Minibinder swaps against a Mesorhizobium DUF3617 family protein

The binder covered a surface of strands and adjoining loops on a DUF3617 family protein from unclassified Mesorhizobium, where acidic and polar side chains lay beside a hydrophobic patch.

Target sequence: MIAPILAAVIGTAAMPAASPDYWLYAQWCDQKGEERMSVEASDVGFSEHTICQWTSGPPSGDHVETKISCASVYLNGDETVRMDERMVGLEARKGDPDQITVTVEGEPPSVFLRCEE

Starting minibinder, 92 residues: HLVIDASPDLDAADVERAVELALAERGESLLSMPYAKLGASHVVQATALRPDGTPVRAQVWIRQHRPPNRLTVTTRADDSPEEDTVEIEVRR

A model of the two together, with the target as the first chain:
């Protein structure tokens, strides 16, 4: 009699893209009031002219740990120009309060909380 | 207090109205505005007239936020380091 070997399937399936109401899609303010971060499904913005791309697809879940590819952008004629490209660390944790920690190499981490309306 | 009537997914006319409103806050009138959409942003190179008829070129950045459905519109003339930012409520 041969006992079946139960193989555990460890699912690594990525969660589907988050809904339009995903908790991360909001405006986030640093604690010093110096910087605003706009998180949307499509990308992340710091101020109005720094646009950051998700490097691992759209985020999901209550704890996000990823990097975003940021650049200062402007339009020259019909050509989009990207300047000062850099990778930025982003750790988001749903909690009380919800918070996002942003890490730029060589700088202390910045903590962002949901902007008050 | 600025407001536009627009769908949540801004079409070309909605983008034009947002740029027109931001320039009007500076006393400027829009002539042309090639632009590109980058995710939740529109990046615009505007040509406008100042009240004295002098032409000006400016970069305009539009970022759409949620909630509330709002645009942040920042304008910088090519000949100045100063930026002006306005917020526009999107109403439908």
């Amino acid at each position: 009699m041969i006992a079946p070997i139960l193989a555990a399937v460890i699912g690594t399936a990525a969660m589907p893209a988050a809904s339009p109401d995903y908790w991360l899609y909001a405006q986030w303010c640093d604690q010093k009031g110096e910087e605003r971060m706009s998180v949307e499904a499509s990308d992340v913005g710091f101020s109005e002219h720094t646009i950051c791309q998700w490097t691992s697809g759209p985020p999901s879940g209550d704890h996000v740990e990823t990097k975003i590819s940021c650049a200062s952008v402007y339009l020259n004629g019909d050509e989009t120009v990207r300047m000062d490209e850099r990778m930025v660390g982003l750790e988001a944790r749903k909690g009380d309060p919800d918070q996002i920690t942003v890490t730029v190499e060589g700088e202390p981490p910045s903590v962002f909380l949901r902007c008050e309306e | 207090h600025l407001v536009i009537d627009a769908s949540p997914d801004l079409d070309a006319a909605d983008v034009e109205r947002a740029v027109e409103l931001a320039l009007a806050e500076r006393g400027e009138s829009l002539l042309s505005m090639p632009y590109a959409k980058l995710g939740a942003s529109h990046v615009v190179q505007a040509t406008a007239l100042r009240p004295d008829g002098t032409p000006v070129r400016a970069q305009v950045w539009i970022r759409q936020h949620r909630p509330p459905n709002r645009l942040t519109v920042t304008t910088r003339a090519d000949d100045s380091p100063e930026e002006d930012t306005v917020e526009i409520e999107v109403r439908r």

All structures and binding effects here, however plausible, were computed rather than measured. Each mutant was compared with its parent, the best design so far. Residues belong to the binder unless marked as the target's.

1. P34->Q replaced a proline grazing target L75, G77 and D78, and A77->R an alanine without steady contact. With these swaps, the complex was predicted to form more readily, and the mutant became the parent. Q34 rested on target G77 and hydrogen-bonded to the target D78 backbone, which proline cannot do. R77 made no steady contact, though neither swap was tested alone.

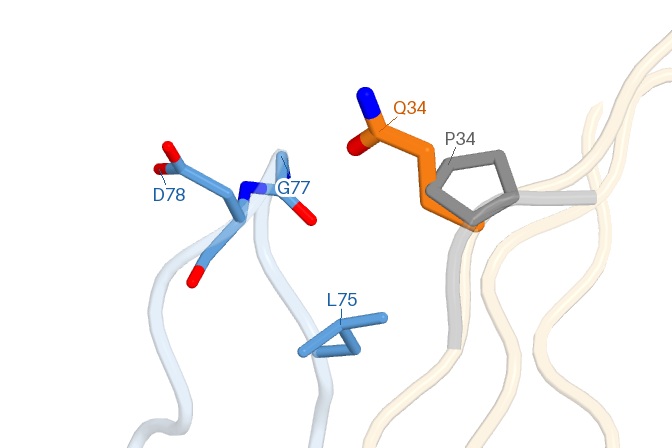
P34->Q near target L75, G77 and D78, with the old side chain gray, the new one orange and target residues blue. In every panel, a dashed line is a polar contact in that particular model; the discussion ignores those that don't recur across predictions.

2. A40->V, Q59->M and R66->K changed residues that hydrogen-bonded to target S42, L75 and E40, respectively. The swaps greatly weakened predicted binding. V40 bonded to target D43 instead, M59 only packed, and K66 lost its bond, so the missing polar contacts probably mattered.

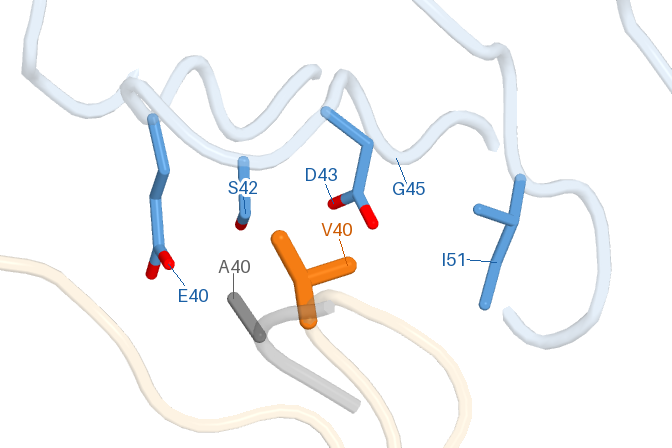
A40->V near target E40, S42 and D43.

3. Q34->V, V43->A and Q45->E altered residues lying along the target's V73 to D78 stretch. In the models, they seemed to hurt binding badly. V34 and A43 scarcely reached the target, and E45 lost the bond to target L75. Shorter side chains and a lost amide donor likely loosened this edge.

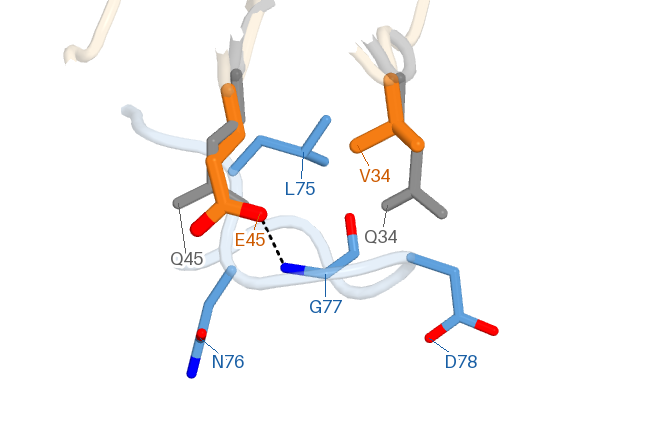
Q45->E and Q34->V beside target L75 to D78.

4. E16->R changed a helix residue without steady contact, Y35->F one brushing target L75, and E83->Y one bonded to target H49 near target E48. With these introduced, binding was expected to improve, and all were carried forward. Y83 kept the bond and packed against both E48 and H49 of the target, while R16 and F35 gained nothing. Relief of repulsion between the glutamates may have contributed.

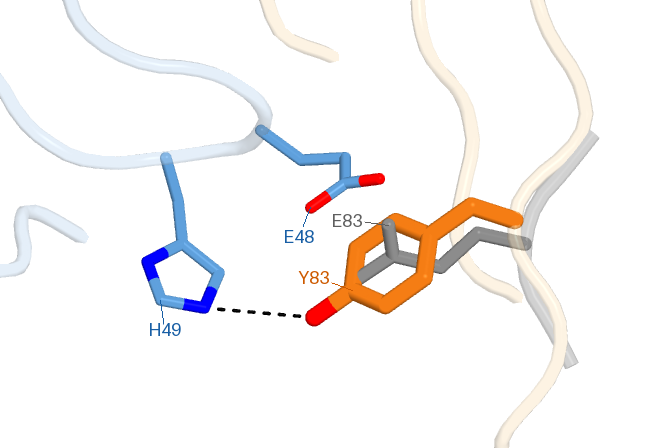
E83->Y beside target E48 and H49.

5. Q34->T changed a contact with target G77, and V43->F one with target Y74 and L75. Relative to the parent, this mutant was a poorer predicted binder. F43 lay against target H49, I51 and V73 instead, T34 hardly engaged, and Q45 and Q59 each lost a backbone bond. The bulky ring may have displaced this edge.

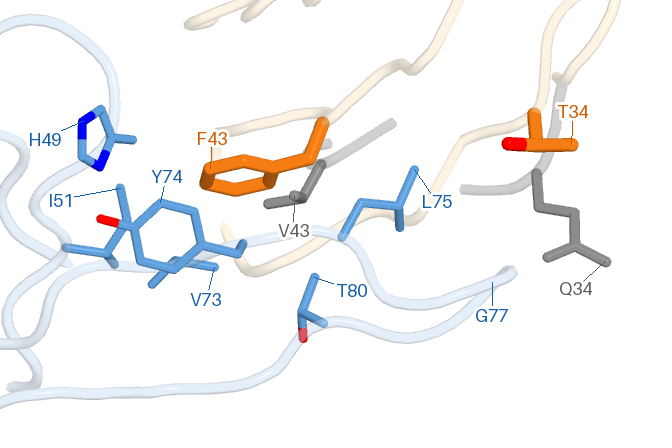
V43->F and Q34->T among target H49, I51, V73 and G77.

6. Q59->V, R63->I and Q64->H replaced a glutamine bonded to target L75, an arginine bonded to target S38 and D43, and a glutamine skimming target E40. The complex was predicted to form far less readily. No reliable pose emerged, plausibly because aliphatic side chains could supply neither the hydrogen bonds nor the arginine's salt bridge.

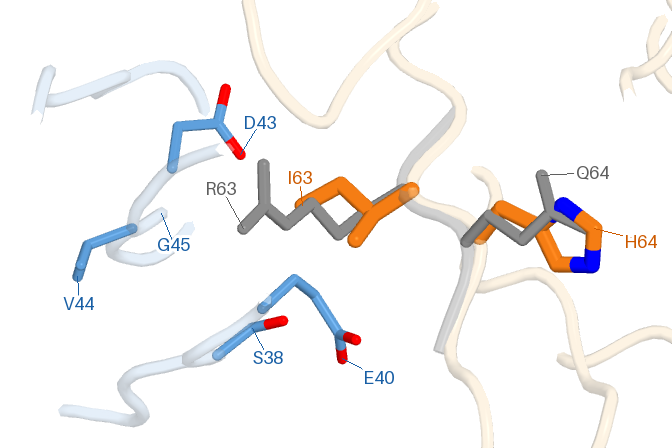
R63->I and Q64->H, laid onto the parent's pose, near target S38, E40 and D43.

7. Q59->I changed a residue touching target Y74 and L75, and R66->M one grazing target Y25 and E40. The pair sharply weakened computed binding. I59 could not bond to the target backbone, and Q45 lost both its bonds too, suggesting that the glutamines held this edge together.

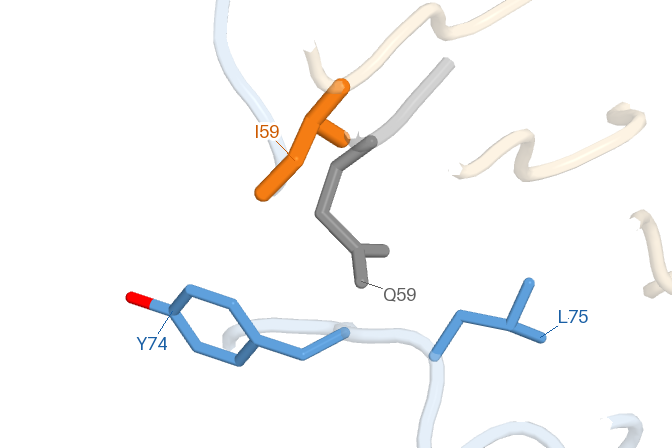
Q59->I beside target Y74 and L75.

8. A40->S, H65->S and Y83->E changed residues packed against target E40, Q27 and the E48/H49 pair, respectively. They seemed very harmful to modelled binding. S40 lost the bond to target S42, S65 the bond to target S38, and E83 the ring's packing. R63 also shed hydrogen bonds, so the damage was probably shared.

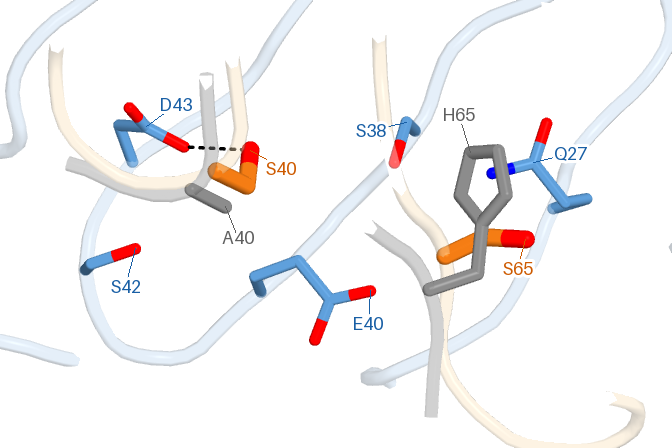
A40->S and H65->S near target Q27, S38, S42 and D43.

9. V43->A, W61->K and R66->Q replaced a valine against target Y74 and L75, a tryptophan bonded to the target V73 backbone, and an arginine in marginal contact. Once they were introduced, predicted binding fell steeply. A43 hardly reached the target, and K61 bonded to target F46 and T50 instead, apparently a poor exchange.

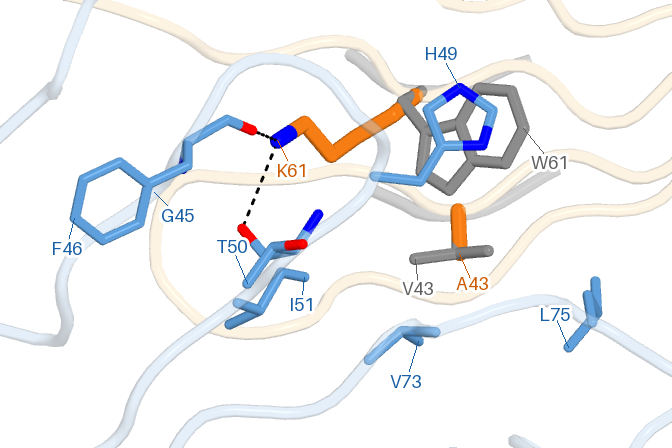
W61->K and V43->A near target F46, T50, V73 and L75.

10. A40->Q changed the residue whose backbone bonded to target S42 and D43, and V43->I the one against target Y74 and L75. Compared with the parent, the mutant was a far poorer predicted binder. I43 added packing against target V73, but Q40 lost both bonds, the likelier cause.

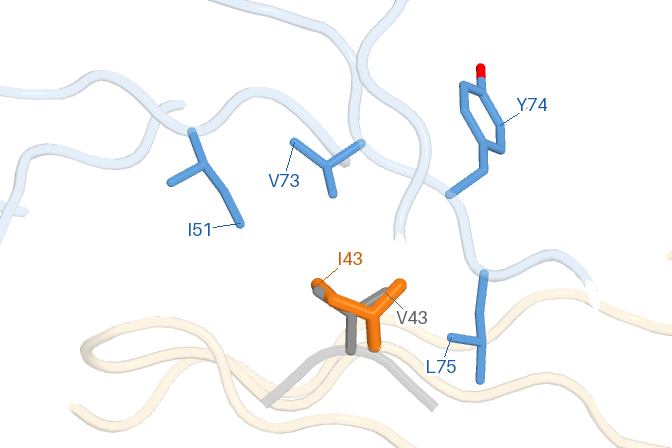
V43->I among target I51, V73, Y74 and L75.

11. A40->N altered the same loop contact, and W61->R replaced the ring touching target H49, V73 and Y74. The complex was expected to form less readily. N40 kept its bonds, whereas R61, like lysine earlier, turned to target F46 and T50. A flexible cation seemed a poor substitute for the rigid indole.

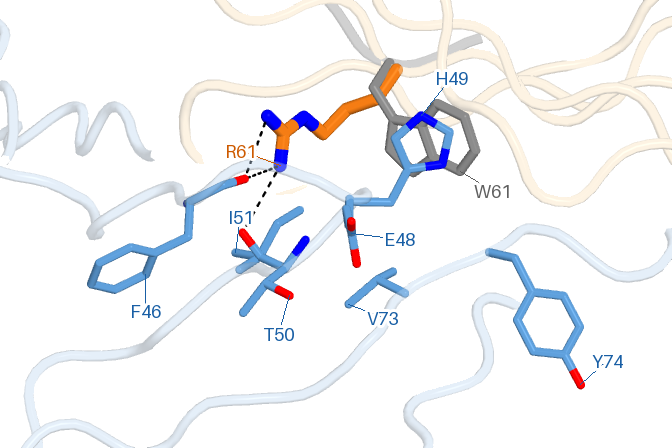
W61->R near target F46, H49, T50 and V73.

12. Q34->F and V43->I changed contacts with target G77 and target Y74/L75. They left predicted binding about unchanged. Both kept their packing, and I43 also reached target I51 and V73. Isoleucine thus looked tolerable, which pointed to A40->Q as the problem in mutant 10.

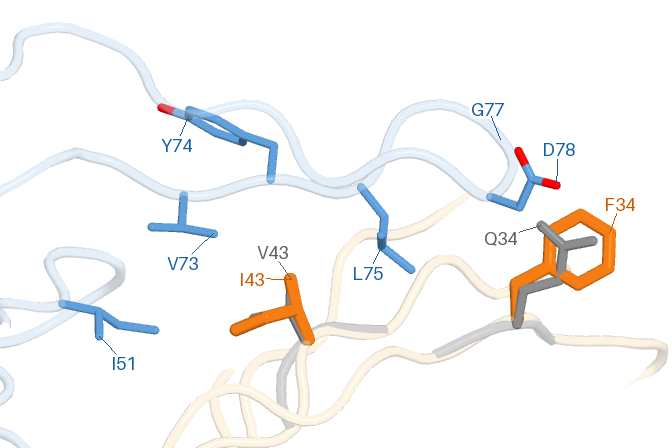
V43->I and Q34->F near target I51, V73, L75 and G77.

13. A40->Y, S41->F and T74->H put rings where smaller residues had met target E40, I51 (faintly) and E48. They seemed to hurt computed binding severely. The pose shifted, Y40 moved to target S38, G45 and F46, and Q34, V43 and Q45 lost contacts. The added bulk probably did not fit the original arrangement.

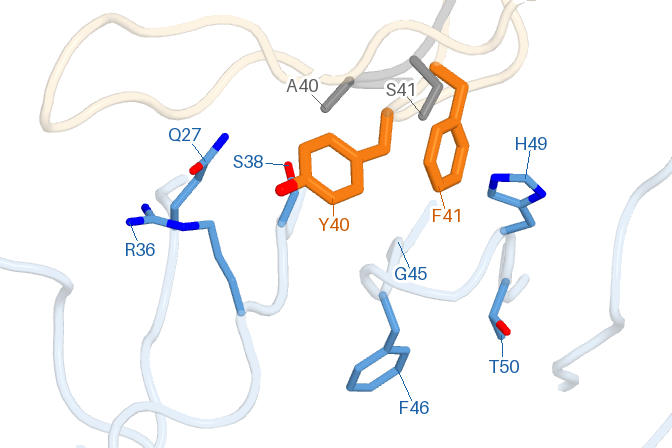
A40->Y and S41->F, with the parent laid onto the new pose, near target S38, G45, F46 and H49.

14. Q34->T changed the contact with target G77, R66->P a residue skimming target Y25 and E40, and T75->V one without steady contact. With these in place, binding was predicted to weaken. Yet T34 gained a bond to target G77, and P66 packed against target Y25 and E40. The contacts did not explain the result.

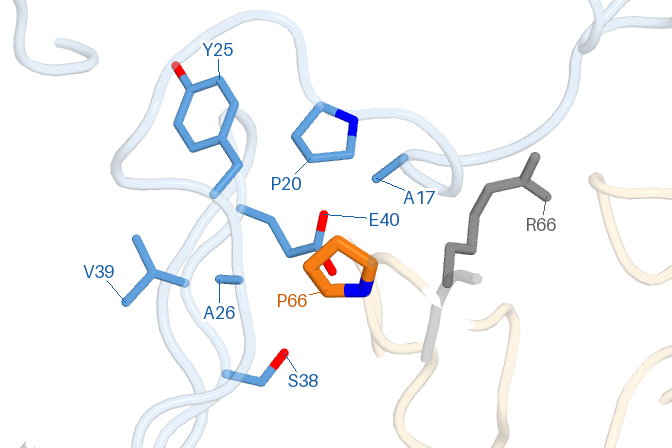
R66->P near target Y25 and E40.

15. V43->M changed the contact with target Y74 and L75, and Q64->H a glancing one with target E40. Relative to the parent, they made a much poorer modelled binder. M43 packed only against target V73, while H64 remained marginal. Methionine may have fitted the patch less well than a compact, branched side chain.

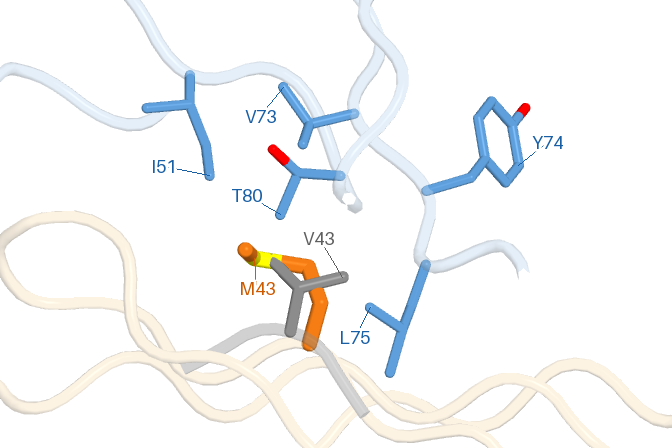
V43->M beside target V73, Y74 and L75.

16. R63->A removed the arginine bonded to target S38 and D43, while T74->S and Y83->L changed residues against target E48. The complex was predicted to form much less readily. The binder could not be placed reliably, as in mutant 6, which also lacked R63, hinting that the arginine anchored it.

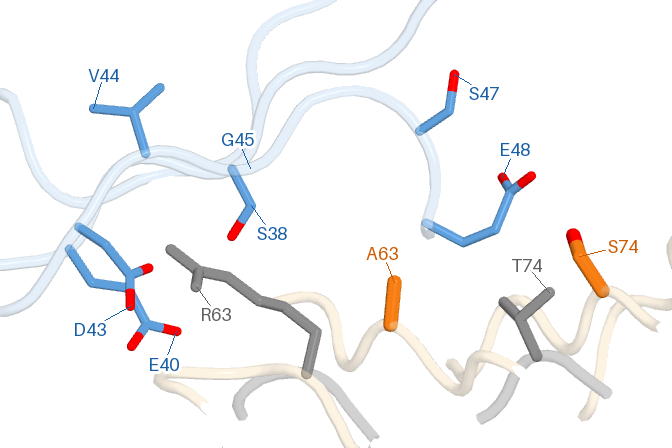
R63->A and T74->S near target S38, D43 and E48.

17. H42->F, P67->R and P68->A all changed residues without steady target contact. They strengthened predicted binding, and the mutant became the parent. R67 packed against target D21 and bonded to the target Y22 backbone, despite the like charge of target R114 nearby. F42 and A68 made no steady contact, but R63 reached target V44 and R66 regained its backbone bond to target E40. Wider coverage, or a loop freed of two prolines, may have helped.

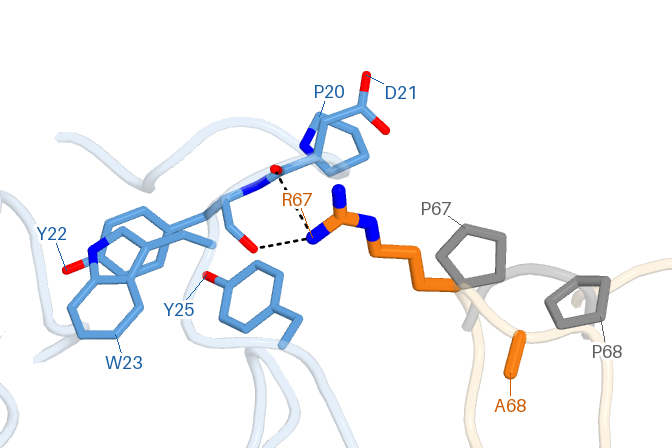
P67->R and P68->A near target P20, D21 and Y22.

18. F35->V, W61->I and R63->E changed a residue brushing target L75, the ring against target H49, and the salt-bridge partner of target D43. They seemed to damage predicted binding greatly. No dependable pose was found. An acid facing target D43 would likely be repelled, and isoleucine lacks the indole's hydrogen-bond donor.

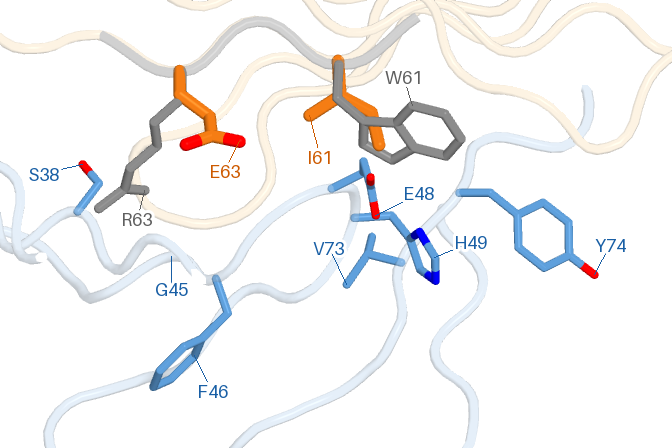
R63->E and W61->I, laid onto the parent's pose, near target S38, H49 and V73.

The best design was mutant 17, carrying E16->R, P34->Q, Y35->F, H42->F, P67->R, P68->A, A77->R and E83->Y. It was predicted to bind far better than the starting design, with a confidently modelled interface.

Final sequence: HLVIDASPDLDAADVRRAVELALAERGESLLSMQFAKLGASFVVQATALRPDGTPVRAQVWIRQHRRANRLTVTTRRDDSPEYDTVEIEVRR

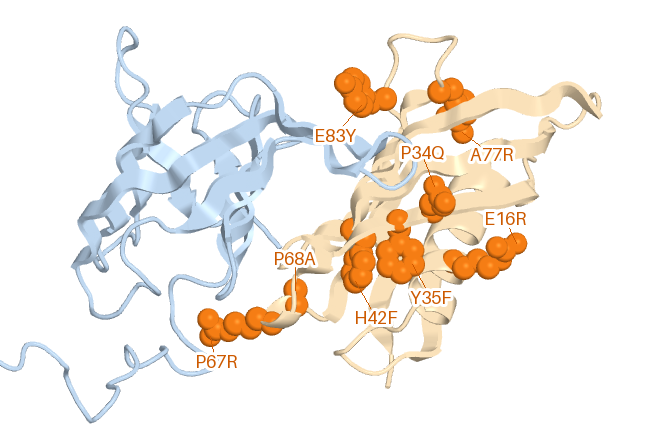
The final complex, with the target pale blue, the binder pale orange and side chains that differ from the start as orange spheres.

The predictions favored a binder that hydrogen-bonded extensively to the target's backbone, although grouped swaps left individual roles inferred. At the center, they favored arginine at 63 for target S38 and D43, tryptophan at 61 for target H49 and V73, and a small alanine at 40. Glutamines at 45 and 59 held the backbone around target L75, valine or isoleucine at 43 suited the hydrophobic patch, and H65 bonded to target Q27 and S38. At the rim, the favored designs had glutamine at 34 (phenylalanine appeared tolerated), tyrosine at 83 against target E48 and H49, and arginine at 67 beside target D21. The predictions argued against replacing R63, W61 or Q59, enlarging A40, putting alanine, methionine or phenylalanine at 43, and placing acids at 45, 63 or 83.